# Redesigning a nanobody against a Nocardioidaceae carrier domain

The target is a carrier domain-containing protein from Nocardioidaceae.

Target sequence: MTIDTTEATLDRVGEAITDVIGPDHSAGTLTADTLLFGSLPELDSLALVELITVLEDRFGFEMDEDDINAEVFESVGSLAEYVGAQLG

Starting nanobody, numbered sequentially along the chain: EVQLQASGGGLVQAGGSLRLSCAASRSIFWILSRGWYRQAPGKQRELVASIKLLGRTEYPDSVKGRFAISRDNAENTVYLQMNSLKPEDTAVYYCNTKTITGEEFWGQGTQVTVSS

Co-folded model of the target and the binder:
Amino acid sequence: MTIDTTEATLDRVGEAITDVIGPDHSAGTLTADTLLFGSLPELDSLALVELITVLEDRFGFEMDEDDINAEVFESVGSLAEYVGAQLG
Amino acid sequence: EVQLQASGGGLVQAGGSLRLSCAASRSIFWILSRGWYRQAPGKQRELVASIKLLGRTEYPDSVKGRFAISRDNAENTVYLQMNSLKPEDTAVYYCNTKTITGEEFWGQGTQVTVSS
């Protein structure tokens, strides 16, 4: 059965973020519009490396360092869209 | 304001080794890359080594195999191990940090002098 992977991908990316920075993070409930810059001070460079590793492992892709930019990492939604594009 | 402090330079004989360090005065948010550059008198500043967020490194042919960049992410410090030094490596060495949002920070430099 094919399901809507965009919504499922968003939820799984949000879970990965929460697992990396802890459930008591400052952004509250994560949505597609939640900004990663400025909304999640817990997501520093070390946490960002960990998040990328978790995403690669859980979704089965290898992130290109050239794709590490402000557009991809702007929000939970933009990151989820990127991850979804890597699947397949 | 973030300040990068480069250290470890000095005078060394050809064939010798030095290890440079570059520490940030405070945590830098969302580092894309860190690097070392050098500038000899009358020459343009040139890249010597870089290390990106996920650990990928780059070196020009002039230093490849002799220099190694590394980092300690927990302490916001980057290092340059320089081996088999040559007189042509004589320069002021500057460390640099670039962020994902395009900010760029430079250290004041440390002098490396290699005598023959």
């Amino acid at each position: 059965m094919t399901i809507d992977t965009t919504e499922a991908t968003l939820d799984r990316v949000g879970e990965a973020i929460t697992d990396v920075i802890g459930p008591d993070h400052s952004a509250g409930t994560l949505t597609a519009d939640t900004l990663l810059f400025g909304s999640l001070p817990e997501l520093d460079s070390l946490a960002l490396v960990e998040l990328i590793t978790v995403l690669e492992d859980r979704f089965g892709f290898e992130m290109d360092e050239d794709d590490i930019n402000a557009e991809v990492f702007e929000s939970v939604g933009s990151l989820a869209e990127y991850v979804g594009a890597q699947l397949g | 304001e973030v300040q990068l402090q480069a250290s470890g330079g000095g005078l060394v004989q050809a064939g010798g080794s030095l290890r440079l360090s570059c520490a940030a005065s405070r945590s830098i948010f969302w580092i894309l890359s860190r690097g070392w550059y050098r500038q000899a008198p009358g020459k343009q500043r040139e890249l010597v080594a870089s290390i990106k967020l996920l650990g990928r490194t780059e070196y020009p042919d002039s230093v490849k195999g002799r220099f190694a960049i590394s980092r300690d992410n927990a302490e916001n410090t980057v290092y340059l191990q320089m081996n088999s030094l040559k007189p042509e490596d004589t320069a002021v060495y500057y460390c640099n940090t670039k962020t994902i949002t395009g900010e760029e920070f430079w250290g004041q430099g440390t002098q490396v002098t290699v005598s023959s």

All structures and binding effects here are computer predictions, not measurements.

## 1. Candidate L32I

L32I, in CDR1, ranks about the same as the starting nanobody, which stays the best design so far. Leu32 rests against the target's Ile68, whereas isoleucine, branching closer to the backbone, only grazes it. That contact seems to contribute little.

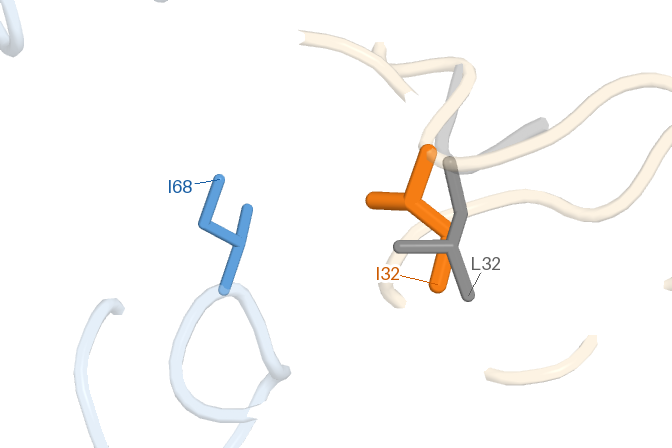
L32I beside Ile68, with the old side chain in gray, the new one in orange and target residues in blue. The close-ups each come from a single predicted structure, whose polar contacts are dashed; a bond that most other predictions lack is treated as absent in the text.

## 2. Candidate W30L/L53I

W30L/L53I underperforms in silico and is dropped. In CDR1, Trp30 covers the target's Leu36, Phe37, Leu43, Asp44, Leu48 and Phe73 and hydrogen-bonds to the Leu43 backbone. Leucine retains only Phe37, Asp44 and a backbone hydrogen bond to Ser45. In CDR2, Ile53 keeps leucine's partners, the target's Leu48, Val49 and Ile68. Contacts shift elsewhere too, so neither mutation can be singled out.

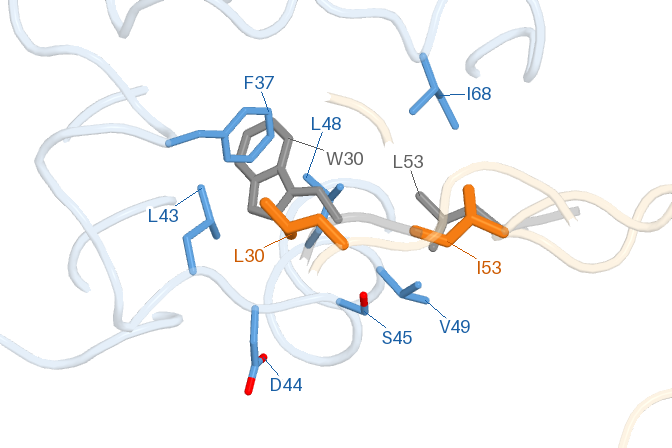
W30L/L53I with target Phe37, Leu43, Asp44, Leu48, Val49 and Ile68.

## 3. Candidate W30S/I31F/L53Y/R56Y

W30S/I31F/L53Y/R56Y ranks far worse, and the starting design stands. The model cannot place this nanobody reliably, so there are no new contacts to read. Serine strips most of the hydrophobic surface from position 30 while aromatic rings arrive at 31, 53 and 56, and any of these could disrupt the fit.

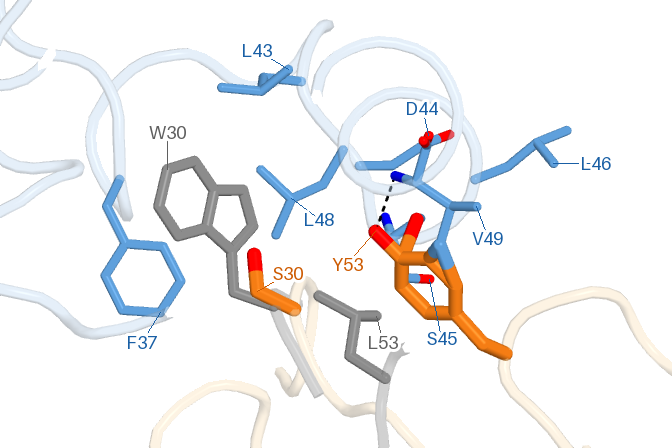
W30S and L53Y with target Phe37, Leu43, Asp44, Leu48 and Val49.

## 4. Candidate I31A/L32I/K52G/T101F

I31A/L32I/K52G/T101F is predicted to strengthen binding and becomes the best design so far. In CDR3, Phe101 keeps threonine's contact with the target's Phe37 and also reaches Ala70. Ala31 preserves the backbone hydrogen bond to Ser45, and Ile32 again only skims Ile68.

Gly52 gives up lysine's salt bridge to the target's Asp66, but the binder's Arg56 gains one to Asp64, and the backbones of Leu53 and Arg56 now hydrogen-bond to Glu65. Glycine may let CDR2 settle closer, though the credit cannot be divided among the mutations.

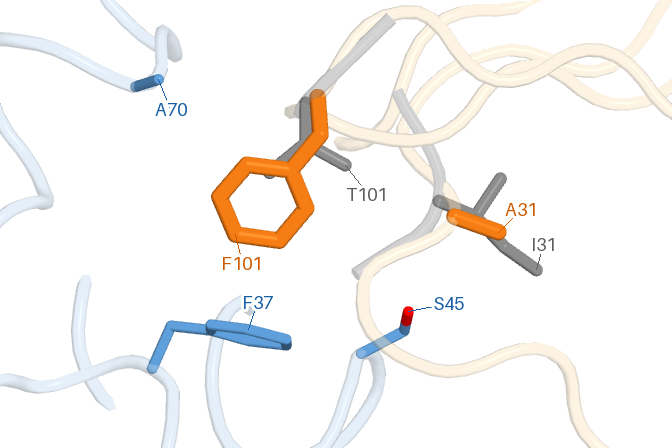
T101F and I31A with target Phe37, Ser45 and Ala70.

## 5. Candidate I32L/I100L

I32L/I100L brings a predicted loss and is not kept. Leu32 regains the target's Ile68, while Leu100 in CDR3 holds Ile68, Asn69 and Ala70 but loses Phe73. Since the swap at 32 was neutral earlier, position 100 is the likelier cause, with isoleucine's shape perhaps better suited to reaching that ring.

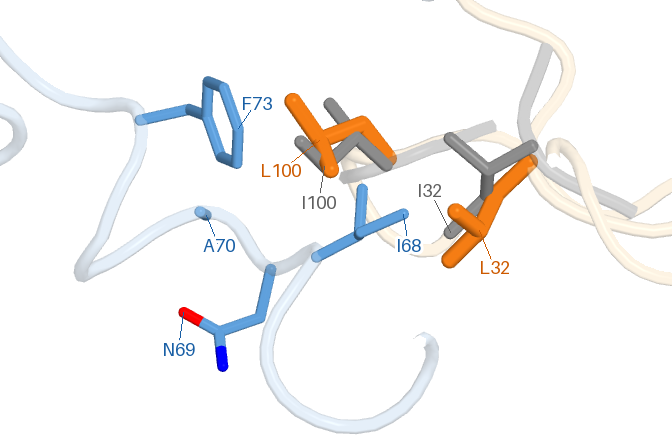
I100L and I32L with target Ile68, Asn69, Ala70 and Phe73.

## 6. Candidate L54K

L54K leaves predicted binding essentially unchanged, so leucine stays. Lysine keeps this CDR2 position's contacts with the target's Ile52, Glu65 and Ile68, adding a salt bridge to Glu56 and a hydrogen bond to the Met63 backbone. The cost of pulling a charge out of water may cancel those gains. The binder's Phe29 also slips off Phe37.

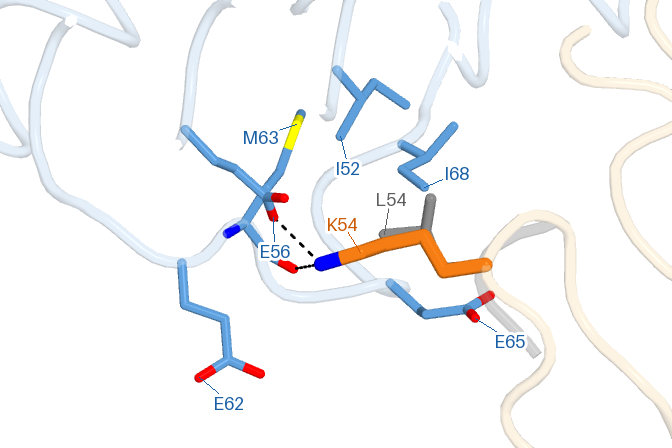
L54K with target Ile52, Glu56, Met63, Glu65 and Ile68.

## 7. Candidate W30L

W30L alone outperforms the best design so far in silico and replaces it. Leucine surrenders the target's Leu36, Leu43, Leu48 and Phe73, along with the hydrogen bond to Leu43, but keeps Asp44 and the Ser45 bond and picks up Phe37. The binder's Ile100 also gains Phe37, while Phe29 loses it and Phe101 loses Ala70.

A smaller residue may let the loops sit more comfortably around Phe37. Candidate 2 carried this mutation and ranked worse, so its effect appears to depend on the surrounding sequence.

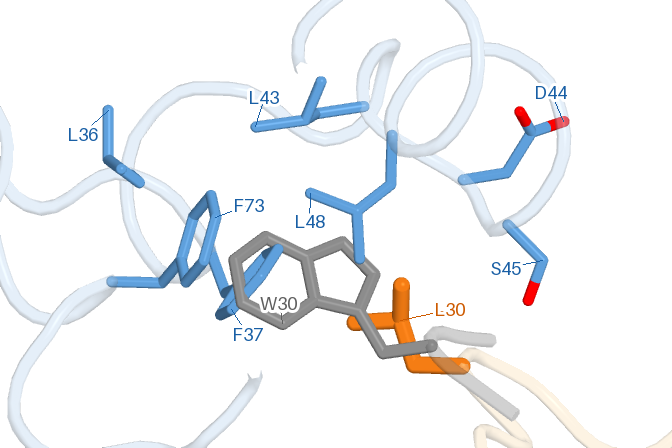
W30L with target Leu36, Phe37, Leu43, Asp44, Leu48 and Phe73.

## 8. Candidate L53I/R56K

With L53I/R56K the ranking hardly moves, and the pair is set aside. Ile53 adds the target's Ser45 to leucine's contacts. Lys56 loses arginine's salt bridges to Asp64 and Asp66 but still lies against Glu65 and bonds to it through the backbone. Either the bridges are worth little or the mutations offset each other.

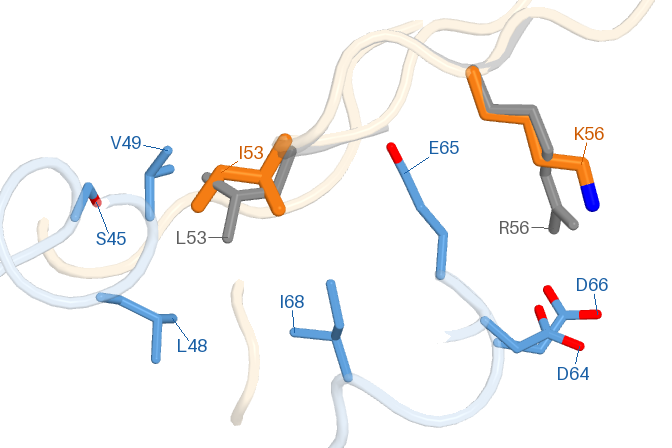
L53I/R56K with target Ser45, Leu48, Val49, Asp64, Glu65 and Asp66.

## 9. Candidate R34D/R56K

R34D/R56K is predicted to bind more tightly, and both mutations are carried forward. Lys56 again keeps the target's Glu65 and sheds the salt bridges. Position 34, in CDR1, makes no stable contact as either arginine or aspartate, so the contacts do not explain the gain. An indirect effect on the nanobody's loops is possible, but R34D is never tested alone.

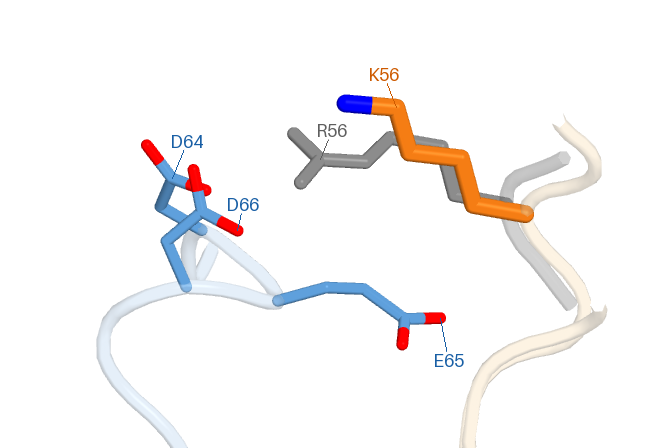
R56K with target Asp64, Glu65 and Asp66.

## 10. Candidate F29Y/L30M/L54H/I100S

F29Y/L30M/L54H/I100S produces a large predicted loss and is discarded. No dependable binding geometry emerges. In the best design so far, Leu54 meets the target's Val49, Ile52 and Ile68, and Ile100 spans Phe37, Ile68, Asn69 and Phe73. Making both polar plausibly undermines this hydrophobic core, although the CDR1 mutations may contribute.

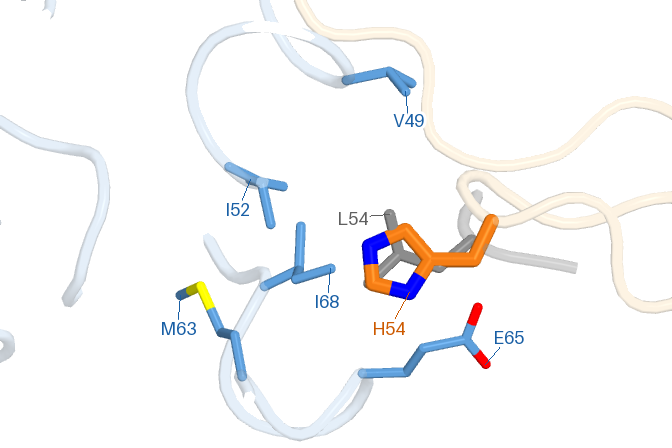
L54H with target Val49, Ile52, Met63, Glu65 and Ile68.

## 11. Candidate I32L/F101I

I32L/F101I ranks much worse, so neither mutation is retained. Leu32 makes fuller contact with the target's Ile68, but Ile101 scarcely reaches Phe37, where phenylalanine sat firmly. Losing the contact between aromatic rings is the likelier explanation, given the earlier indifference at 32.

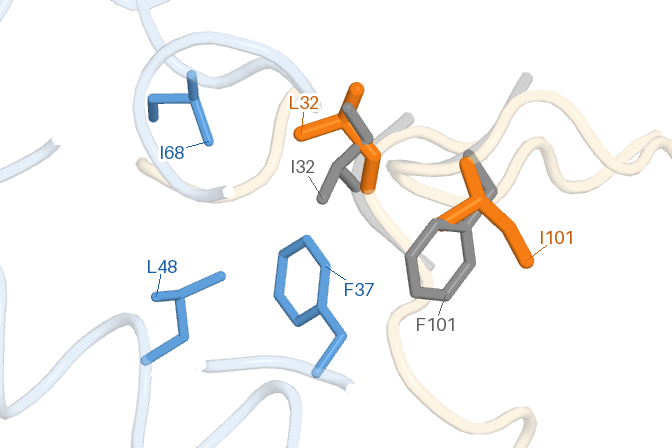
I32L/F101I with target Phe37, Leu48 and Ile68.

## 12. Candidate A31L

A31L is predicted to weaken binding, and alanine remains. Both residues hydrogen-bond to the target's Ser45 through the backbone, and leucine adds no contact. The contacts show no cause for the loss, though extra bulk may hinder CDR1 from settling.

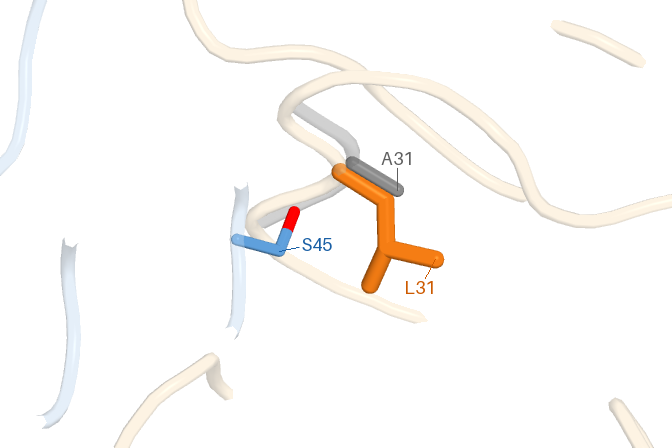
A31L beside target Ser45.

## 13. Candidate L30M/G52L

L30M/G52L underperforms badly in silico and goes no further. Met30 extends leucine's contacts to the target's Ser45 and Leu48, and Leu52 presses against Glu65, which glycine merely brushed. More contact evidently need not help. A greasy side chain beside a carboxylate, or the loss of glycine's flexibility, could be responsible, but methionine is not cleared.

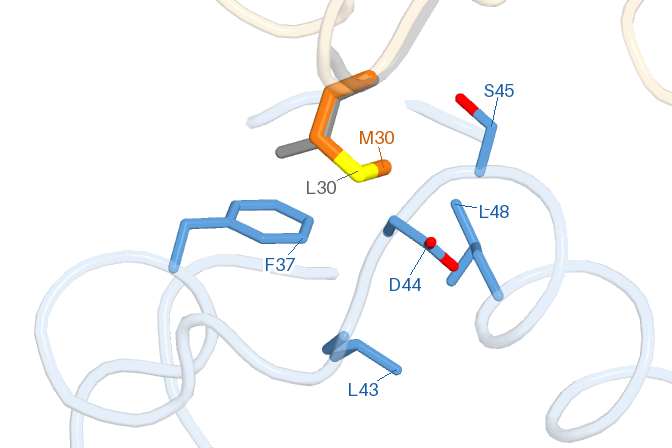
L30M with target Phe37, Asp44, Ser45 and Leu48.

## 14. Candidate I32F

I32F is predicted to bind far more weakly and is rejected. Isoleucine lightly touches the target's Leu48 and Ile68, whereas phenylalanine leans on Ile68 alone. This is a single mutation, so the penalty belongs to the ring, which is probably too bulky for the space.

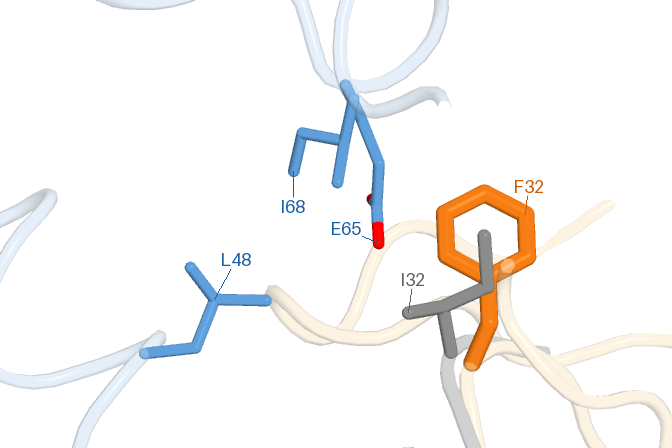
I32F with target Leu48, Glu65 and Ile68.

## 15. Candidate L30Y/F101L

L30Y/F101L ranks worse, leaving the best design so far in place. Tyr30 keeps the target's Phe37 and the Ser45 hydrogen bond but loses Asp44. Leu101 still meets Phe37, now without a ring. Both changes run against earlier hints favoring leucine at 30 and an aromatic at 101, and either could account for the loss.

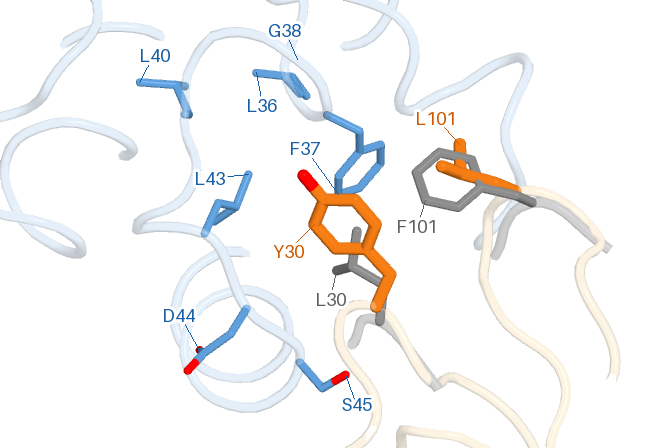
L30Y/F101L with target Phe37, Leu43, Asp44 and Ser45.

## 16. Candidate F29L/L30P/G52Y/L53F

F29L/L30P/G52Y/L53F gives a large predicted loss and is not adopted. Leu29 loses the target's Asp44, and Pro30, which has no backbone NH, loses the hydrogen bond to Ser45. Tyr52 makes only glancing contact with Glu65. Phe53 adds the target's Ile52, but the binder's Lys56 no longer bonds to Glu65. Disturbed backbone bonding in both loops is a plausible cause.

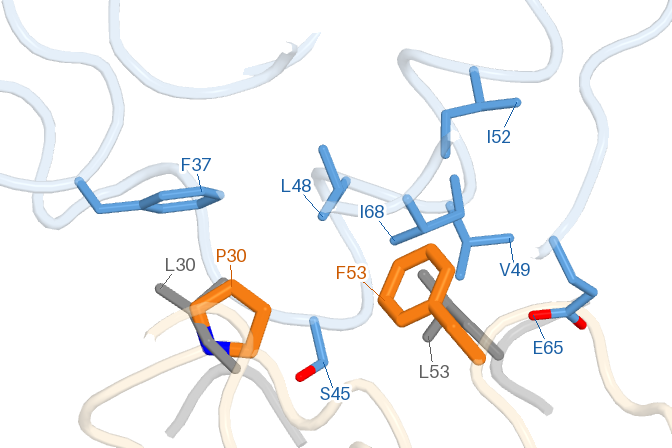
L53F and L30P with target Phe37, Ser45, Leu48, Val49, Ile52 and Glu65.

## What this target wants

The best design overall is candidate 9, which carries W30L/I31A/L32I/R34D/K52G/R56K/T101F. It ranks far better than the start, with a predicted interface of moderate confidence.

Final sequence: EVQLQASGGGLVQAGGSLRLSCAASRSIFLAISDGWYRQAPGKQRELVASIGLLGKTEYPDSVKGRFAISRDNAENTVYLQMNSLKPEDTAVYYCNTKTIFGEEFWGQGTQVTVSS

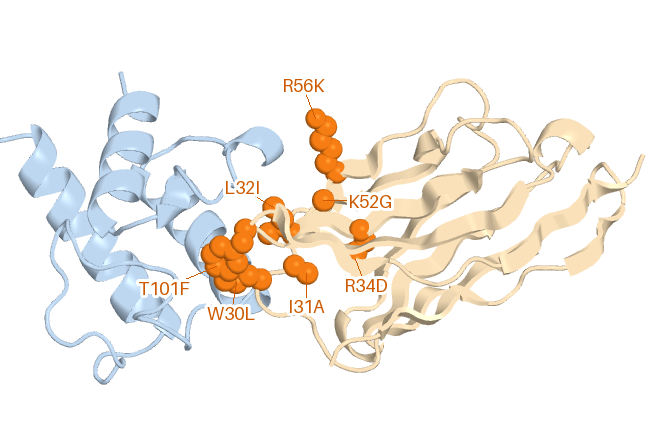
The final complex, with the target in pale blue, the binder in pale orange and side chains that differ from the start as orange spheres.

The predictions favor hydrophobic side chains of well-matched size. Binder Leu53 and Leu54 cover the target's Leu48, Val49, Ile52 and Ile68, though isoleucine at 53 and lysine at 54 can be tolerated. Leu30, Ile100 and Phe101 gather around the target's Phe37, with Ile100 also reaching Phe73 and Phe29 resting on Asp44. Backbone hydrogen bonds secure the loops, from binder positions 30 and 31 to Ser45 and from 53 through 56 to Glu65.

Alanine at 31, an aliphatic residue at 32 and glycine at 52 appear to suit this arrangement, and Asp34 with Lys56 helps as a pair. The clearest things to avoid are leucine at 31 and phenylalanine at 32. Evidence from combined mutations also argues against proline at 30, bulk at 52, a polar residue at 100 and losing the ring at 101. Despite the target's acidic surface, extra salt bridges bring no dependable predicted gain.